Shaping a minibinder against a Bacillaceae pyruvate kinase

One lysine on a helix of the target, a pyruvate kinase from Bacillaceae, stood out for its company: two aspartates, an arginine, an isoleucine and a proline of the starting binder all gathered around it. The structures here, like every effect on binding, were computed rather than measured.

Target sequence: MEIQSPAAKPLQIKEGKGLNLPDSLLSLNLPALTEKDLADIPFIVNHADILGISFVHSPLDLIKLRQELEILGRTDIGVIAKIETKDACHNLARIILEGLHFKRFGIMLARGDLAVEVGLENLAYVQDEVLTICQAAYTPVIWATGVLEKLTKKGIPTRAEMTDAAYGTRANCIMLNKGKFVLDALKMLVKLVNTGEADPLRQKKLIDLTAQFGIFNKNSSRLD

Starting binder, 91 residues: MRRRRRRRSRHFVIPGKALFEAPKPVIAIDGFDLAELREDLREDRRRREAGEIDDGIDPEELIRSGKIVPNVDDIDDDREEIIEMREWLDA

That lysine was K187. Elsewhere, the binder's first strand paired with the target around I50 and G52, its second strand paired with target residues I174 and L176, and its third helix lay against target F43. Each step mutated the incumbent, the best design so far, and was compared with it.

Step 1 changed H to F at position 11 and A to S at position 22, and predicted binding improved. On the first strand, binder H11 had hydrogen-bonded to target D37 and touched I53. Phenylalanine gave up the bond but reached target L33, I41, I44, L51 and L65 as well, a nonpolar pocket suited to an oily ring. Binder R10 also gained a salt bridge to target D61. Loop position 22 had no lasting contact either way, so the pocket was the likelier explanation. This design became the incumbent.

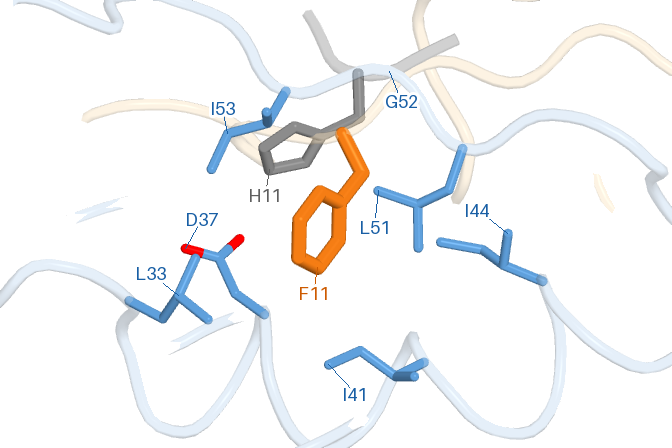
H to F at position 11 among target L33, I41, I44 and L51, with the old side chain gray, the new one orange and target residues blue. The close-ups each come from a single predicted structure, whose polar contacts are dashed; the text counts only contacts that most of the models share.

Step 2 combined E to P at position 21, A to I at position 28 and D to K at position 55. The calculation strongly disfavored the set, which was dropped. Two binder loops lost salt bridges, from E21 to target R104 and from D55 to target K187. On the second strand, isoleucine kept the backbone pairing and added contact with target I142. The lost charge pairs may have outweighed that gain, but no single mutation could be blamed.

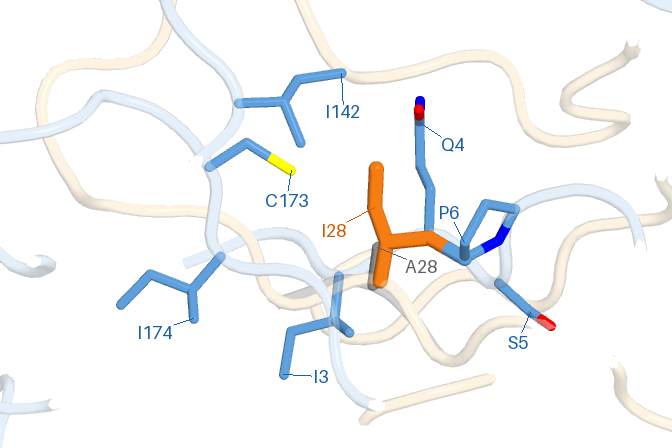
A to I at position 28, with target I142, C173 and I174.

In step 3, F to H at position 12 and R to K at position 79 left predicted binding essentially unchanged, and the incumbent stayed. Histidine kept the strand's backbone bond to target G52 and contact with M108, while losing I53, I80 and K82. On the third helix, lysine preserved the salt bridge to target D40 and contact with F43, although it sat near the like charge of K36. Keeping the main anchors apparently sufficed.

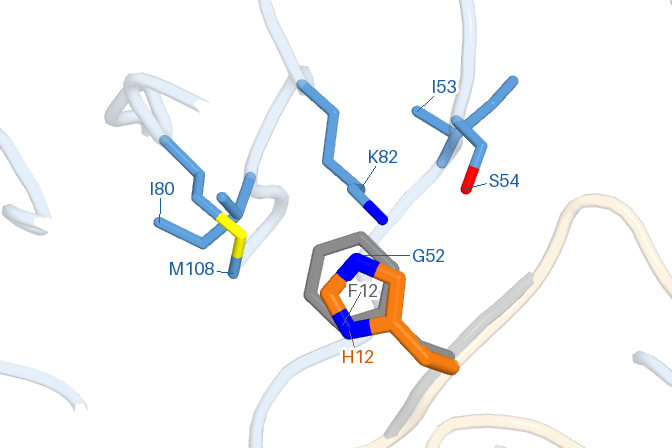
F to H at position 12, with target G52, I80, K82 and M108.

Step 4, E to R at position 21 with K to L at position 24, was expected to hurt and was discarded. Binder position 24 only grazed the target with either side chain. At position 21, however, a salt bridge to target R104 gave way to two neighboring positive charges, the more plausible source of the penalty.

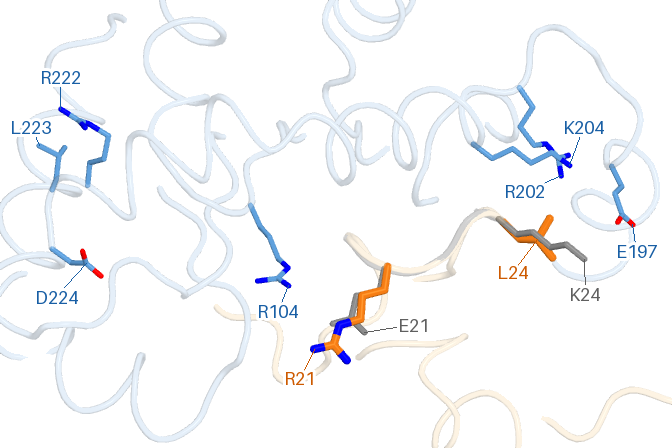
E to R at position 21 and K to L at position 24, with target R104, E197 and R202.

Step 5 brought K to S at position 17 and L to V at position 41. The pair was predicted to be harmless but no improvement, and was not kept. Serine still touched target D49 and removed a positive charge near R104, while binder G16 lost its backbone bond to D49. On the first helix, the shorter valine still reached target L183. The small gains and losses may have cancelled.

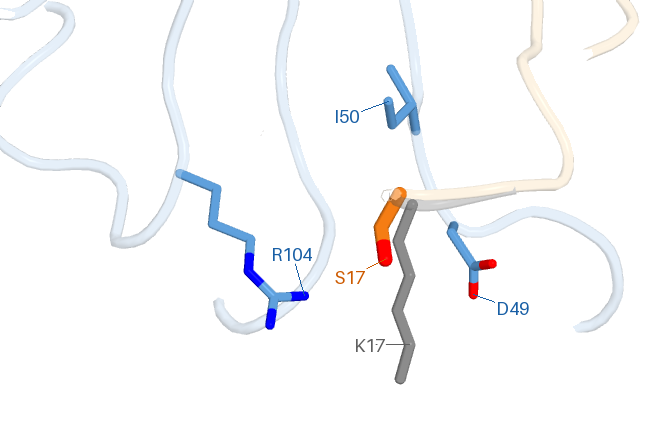
K to S at position 17, with target D49, I50 and R104.

Step 6 changed L to K at position 41 and D to K at position 44. Predicted binding was greatly reduced, so the incumbent stood. Binder L41 had rested on target L183, and binder D44 had formed a salt bridge with target K187; neither lysine held a steady contact. A patch made of a leucine and a lysine probably offered little to two more positive charges.

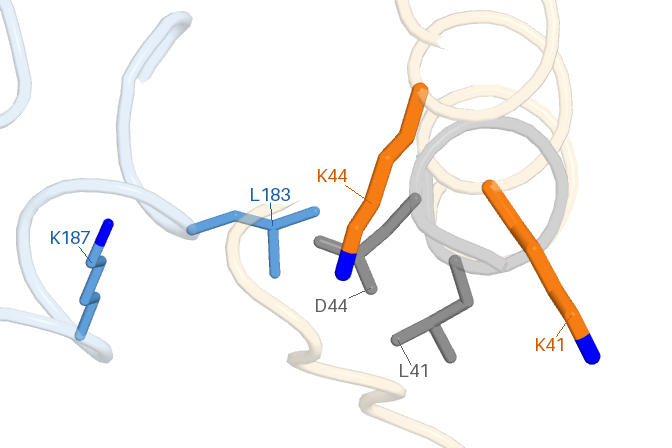
L to K at position 41 and D to K at position 44, with target L183 and K187.

For step 7, the mutations were F to Y at position 12, I to V at position 27 and L to T at position 37. Together they were predicted to destabilize the complex and were rejected. Tyrosine lost contact with target I80, valine kept L176 and L189, and threonine lost a faint touch on L183. Since histidine at position 12 had also lost I80 without evident cost, these contacts did not clearly explain the result.

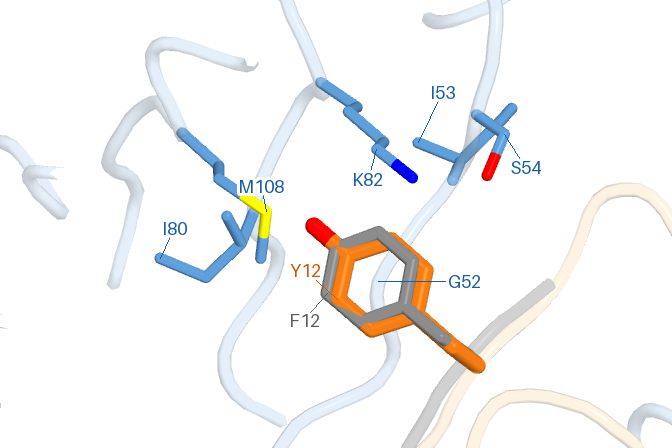
F to Y at position 12, with target G52, I80, K82 and M108.

Step 8 joined R to M at position 7, L to R at position 62 and R to Y at position 86, a set predicted to be very harmful and not retained. Loop position 7 made no stable contact before or after. Arginine at position 62 lost the second helix's light touch on target L186 and V190, and tyrosine at position 86 lost the salt bridge to target D49. The binder also shifted on the target, so the damage may have spread beyond these positions.

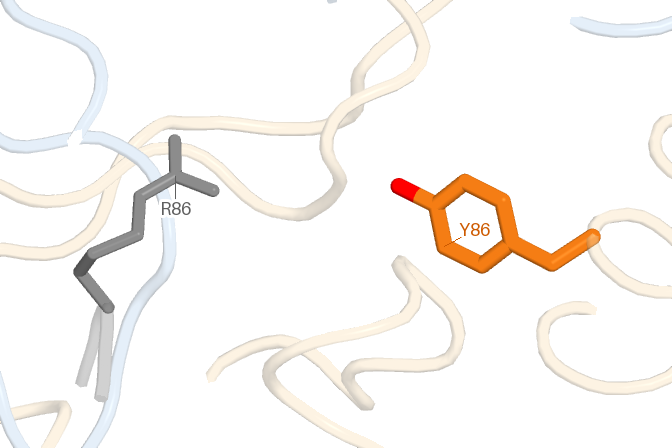
R to Y at position 86, with the old binder laid onto the new pose and no target residue close enough to be drawn.

Step 9 made D to T at position 30, P to L at position 59 and I to V at position 75. The calculation favored the result, which became the incumbent. Threonine kept the second strand's backbone bonds to target L176 and K178, trading a hydrogen bond to N177 for packing against it. Leucine touched target L183 and K187 as proline had, and nearby binder L62 settled onto target V190. Valine kept target F43 and I44 and added D40. Better seating of the second helix was one possible cause, although none of the three was tested alone.

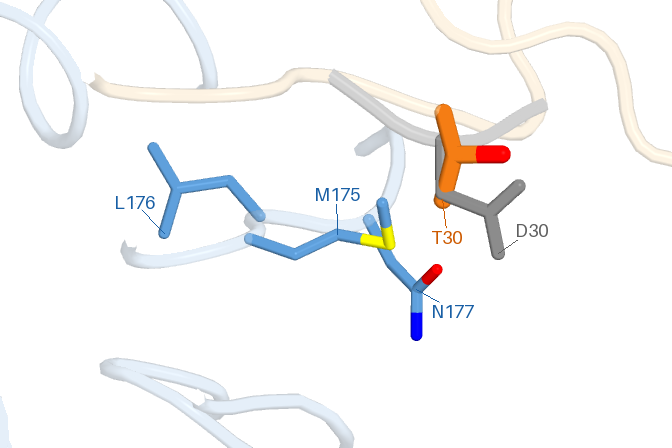
D to T at position 30, with target M175, L176 and N177.

In step 10, R to H at position 10 and L to Y at position 59 sharply reduced predicted binding and were discarded. Histidine made several hydrogen bonds around target A32, D37 and S54, but lacked arginine's salt bridge to D61. Tyrosine touched target L186 in place of L183, while binder I57 lost target K187 and K191 and binder L62 lost target V190. The bulky ring may have unseated its neighbors, adding to the cost of the missing charge.

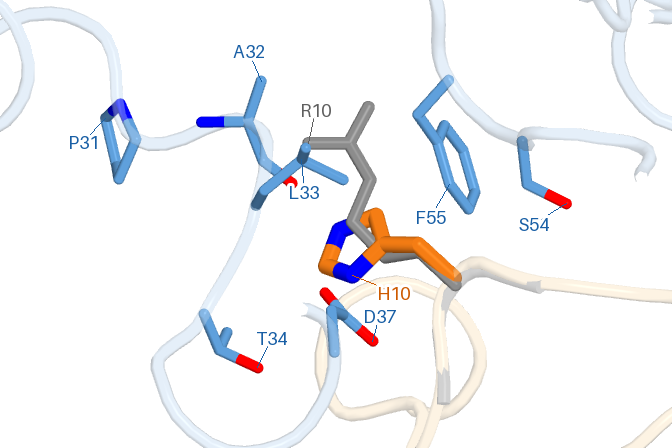
R to H at position 10, with target A32, D37, S54 and F55.

Step 11 tried I to Y at position 14 and D to Q at position 55. Predicted binding barely moved, and the incumbent remained. Tyrosine kept the strand pairing with target D49 and I50 and reached farther, to I142 and M175. Glutamine still lay against target K187 but could form no salt bridge. Either the effects offset each other or both were small.

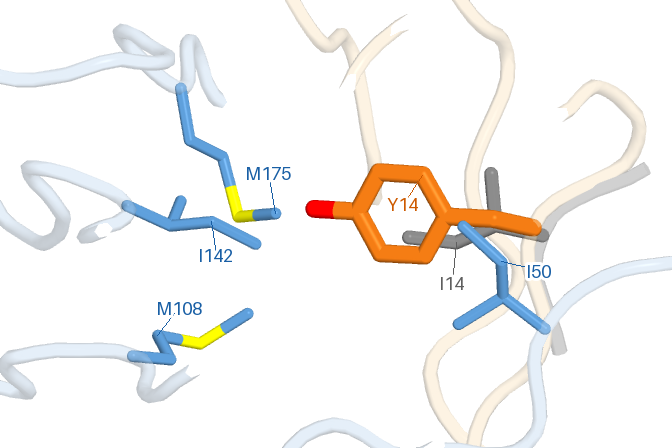
I to Y at position 14, with target I50, M108, I142 and M175.

Step 12 comprised F to L at position 11, P to G at position 15 and R to E at position 79. It was disfavored by the calculation and set aside. Leucine filled less of the pocket, losing target L33, I41 and I53. Glycine grazed target D49 as proline had, though it probably made the strand more flexible. Glutamate replaced the salt bridge to target D40 with a like-charge pairing. Any of these could have contributed.

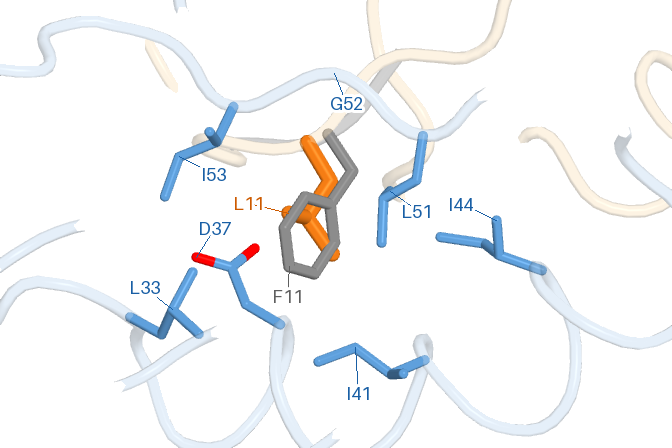
F to L at position 11, with target L33, I41, I44 and L51.

Step 13 paired I to V at position 57 with L to Y at position 59. These mutations were expected to hurt binding and were not adopted. Binder I57 had lain across target K187, V190 and K191, whereas the shorter valine held none of them. Tyrosine again exchanged target L183 for L186, and binder L62 again lost target V190. The repeat cast suspicion on tyrosine, though it never appeared alone.

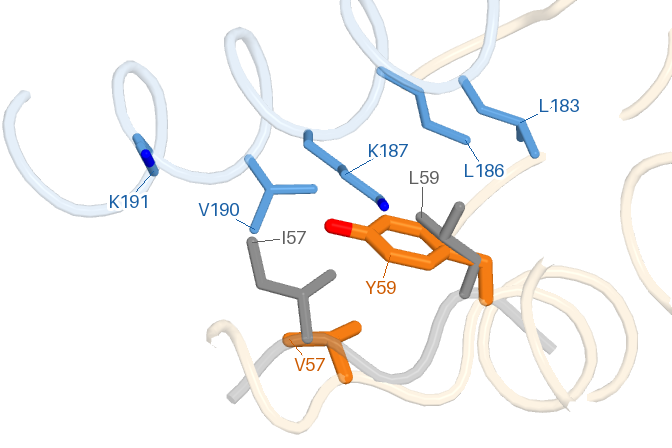
I to V at position 57 and L to Y at position 59, with target L183, L186, K187 and V190.

Step 14 changed F to I at position 11 and I to V at position 14, with no clear effect on predicted binding, so the incumbent was kept. Isoleucine reached the same pocket residues as phenylalanine, suggesting that nonpolar coverage mattered more than an aromatic ring. Valine stayed on target I50 but lost the backbone bond to D49.

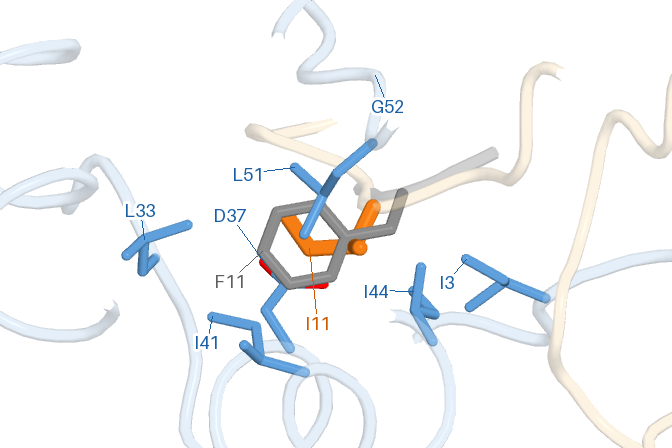
F to I at position 11, with target L33, I41, I44 and L51.

In step 15, T to D at position 30 and D to P at position 40 were predicted to be neutral and were not carried forward. Aspartate retained the backbone bonds to target L176 and K178 but not the packing on N177, and proline touched target L183 as its predecessor had. Reversing position 30 at no apparent cost suggested that the gain in step 9 owed more to the other mutations.

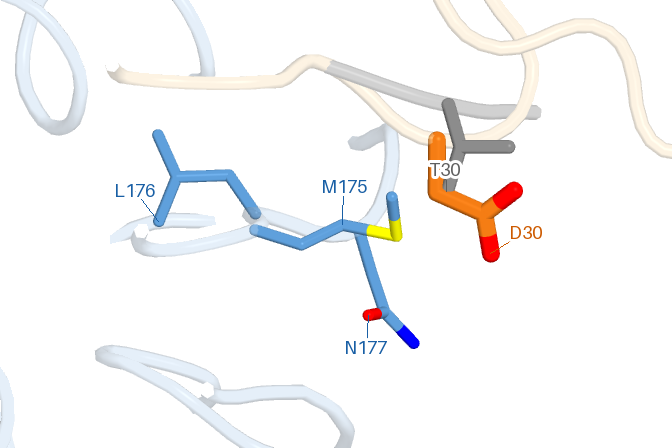
T to D at position 30, with target M175, L176 and N177.

Step 16, P to L at position 15 with N to L at position 71, was predicted to stabilize the complex and gave a new incumbent. Proline had only brushed target D49, while leucine packed against A48; it also suits a strand better than proline does. On the third strand, leucine replaced a polar amide against the nonpolar target M175. Both changes made chemical sense, and their shares could not be separated.

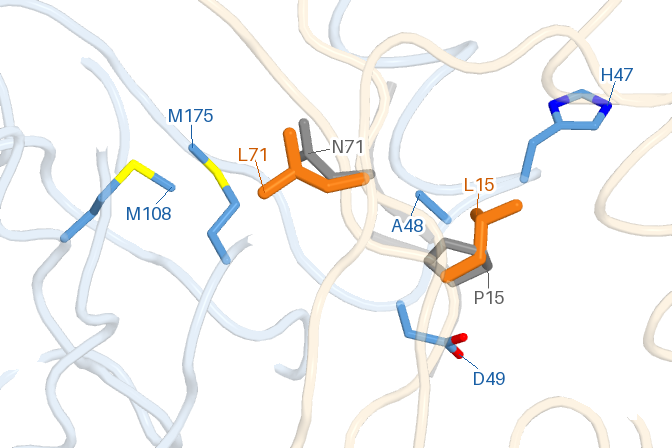
P to L at position 15 and N to L at position 71, with target A48, D49 and M175.

That design was the overall best, carrying the mutations of steps 1, 9 and 16. Its predicted binding was far better than that of the start, and its interface was modelled with confidence.

Final binder: MRRRRRRRSRFFVILGKALFESPKPVIAITGFDLAELREDLREDRRRREAGEIDDGIDLEELIRSGKIVPLVDDVDDDREEIIEMREWLDA

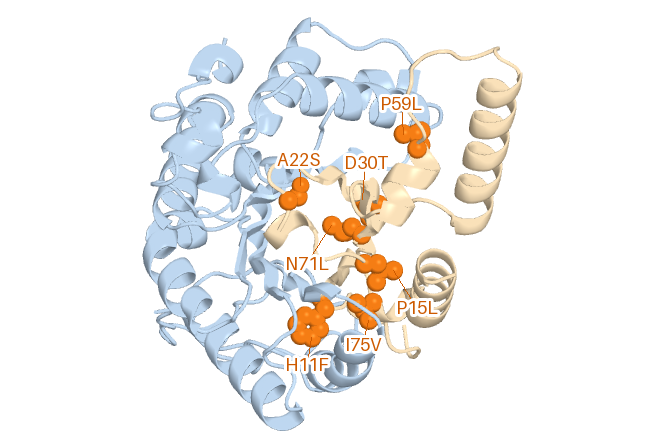
The final complex, with the target pale blue, the binder pale orange and the side chains that differ from the start as orange spheres.

The predictions favored a binder that paired two strands with the target, through positions 12 and 14 and positions 26, 28 and 30, and surrounded them with nonpolar side chains. These included phenylalanine or isoleucine at position 11 for the pocket around target I41 and L51, leucine at 15 against target A48, leucine at 71 against target M175, and isoleucine at 57 and leucines at 59 and 62 along the target helix bearing K187. Binder L19 and F20 covered target I50 and P140 but were never varied.

Around that core, the calculation favored designs with complementary charges: acidic binder residues at 21 near target R104 and at 44 near target K187, and basic ones at 10, 79 and 86 for target D61, D40 and D49. Position 55 tolerated neutral glutamine. The changes to avoid, all judged in combination with others, were reversing these charges or removing those at 10, 21 and 86, placing a positive charge at 41, 55 or 62, shortening position 57 and putting tyrosine at 59.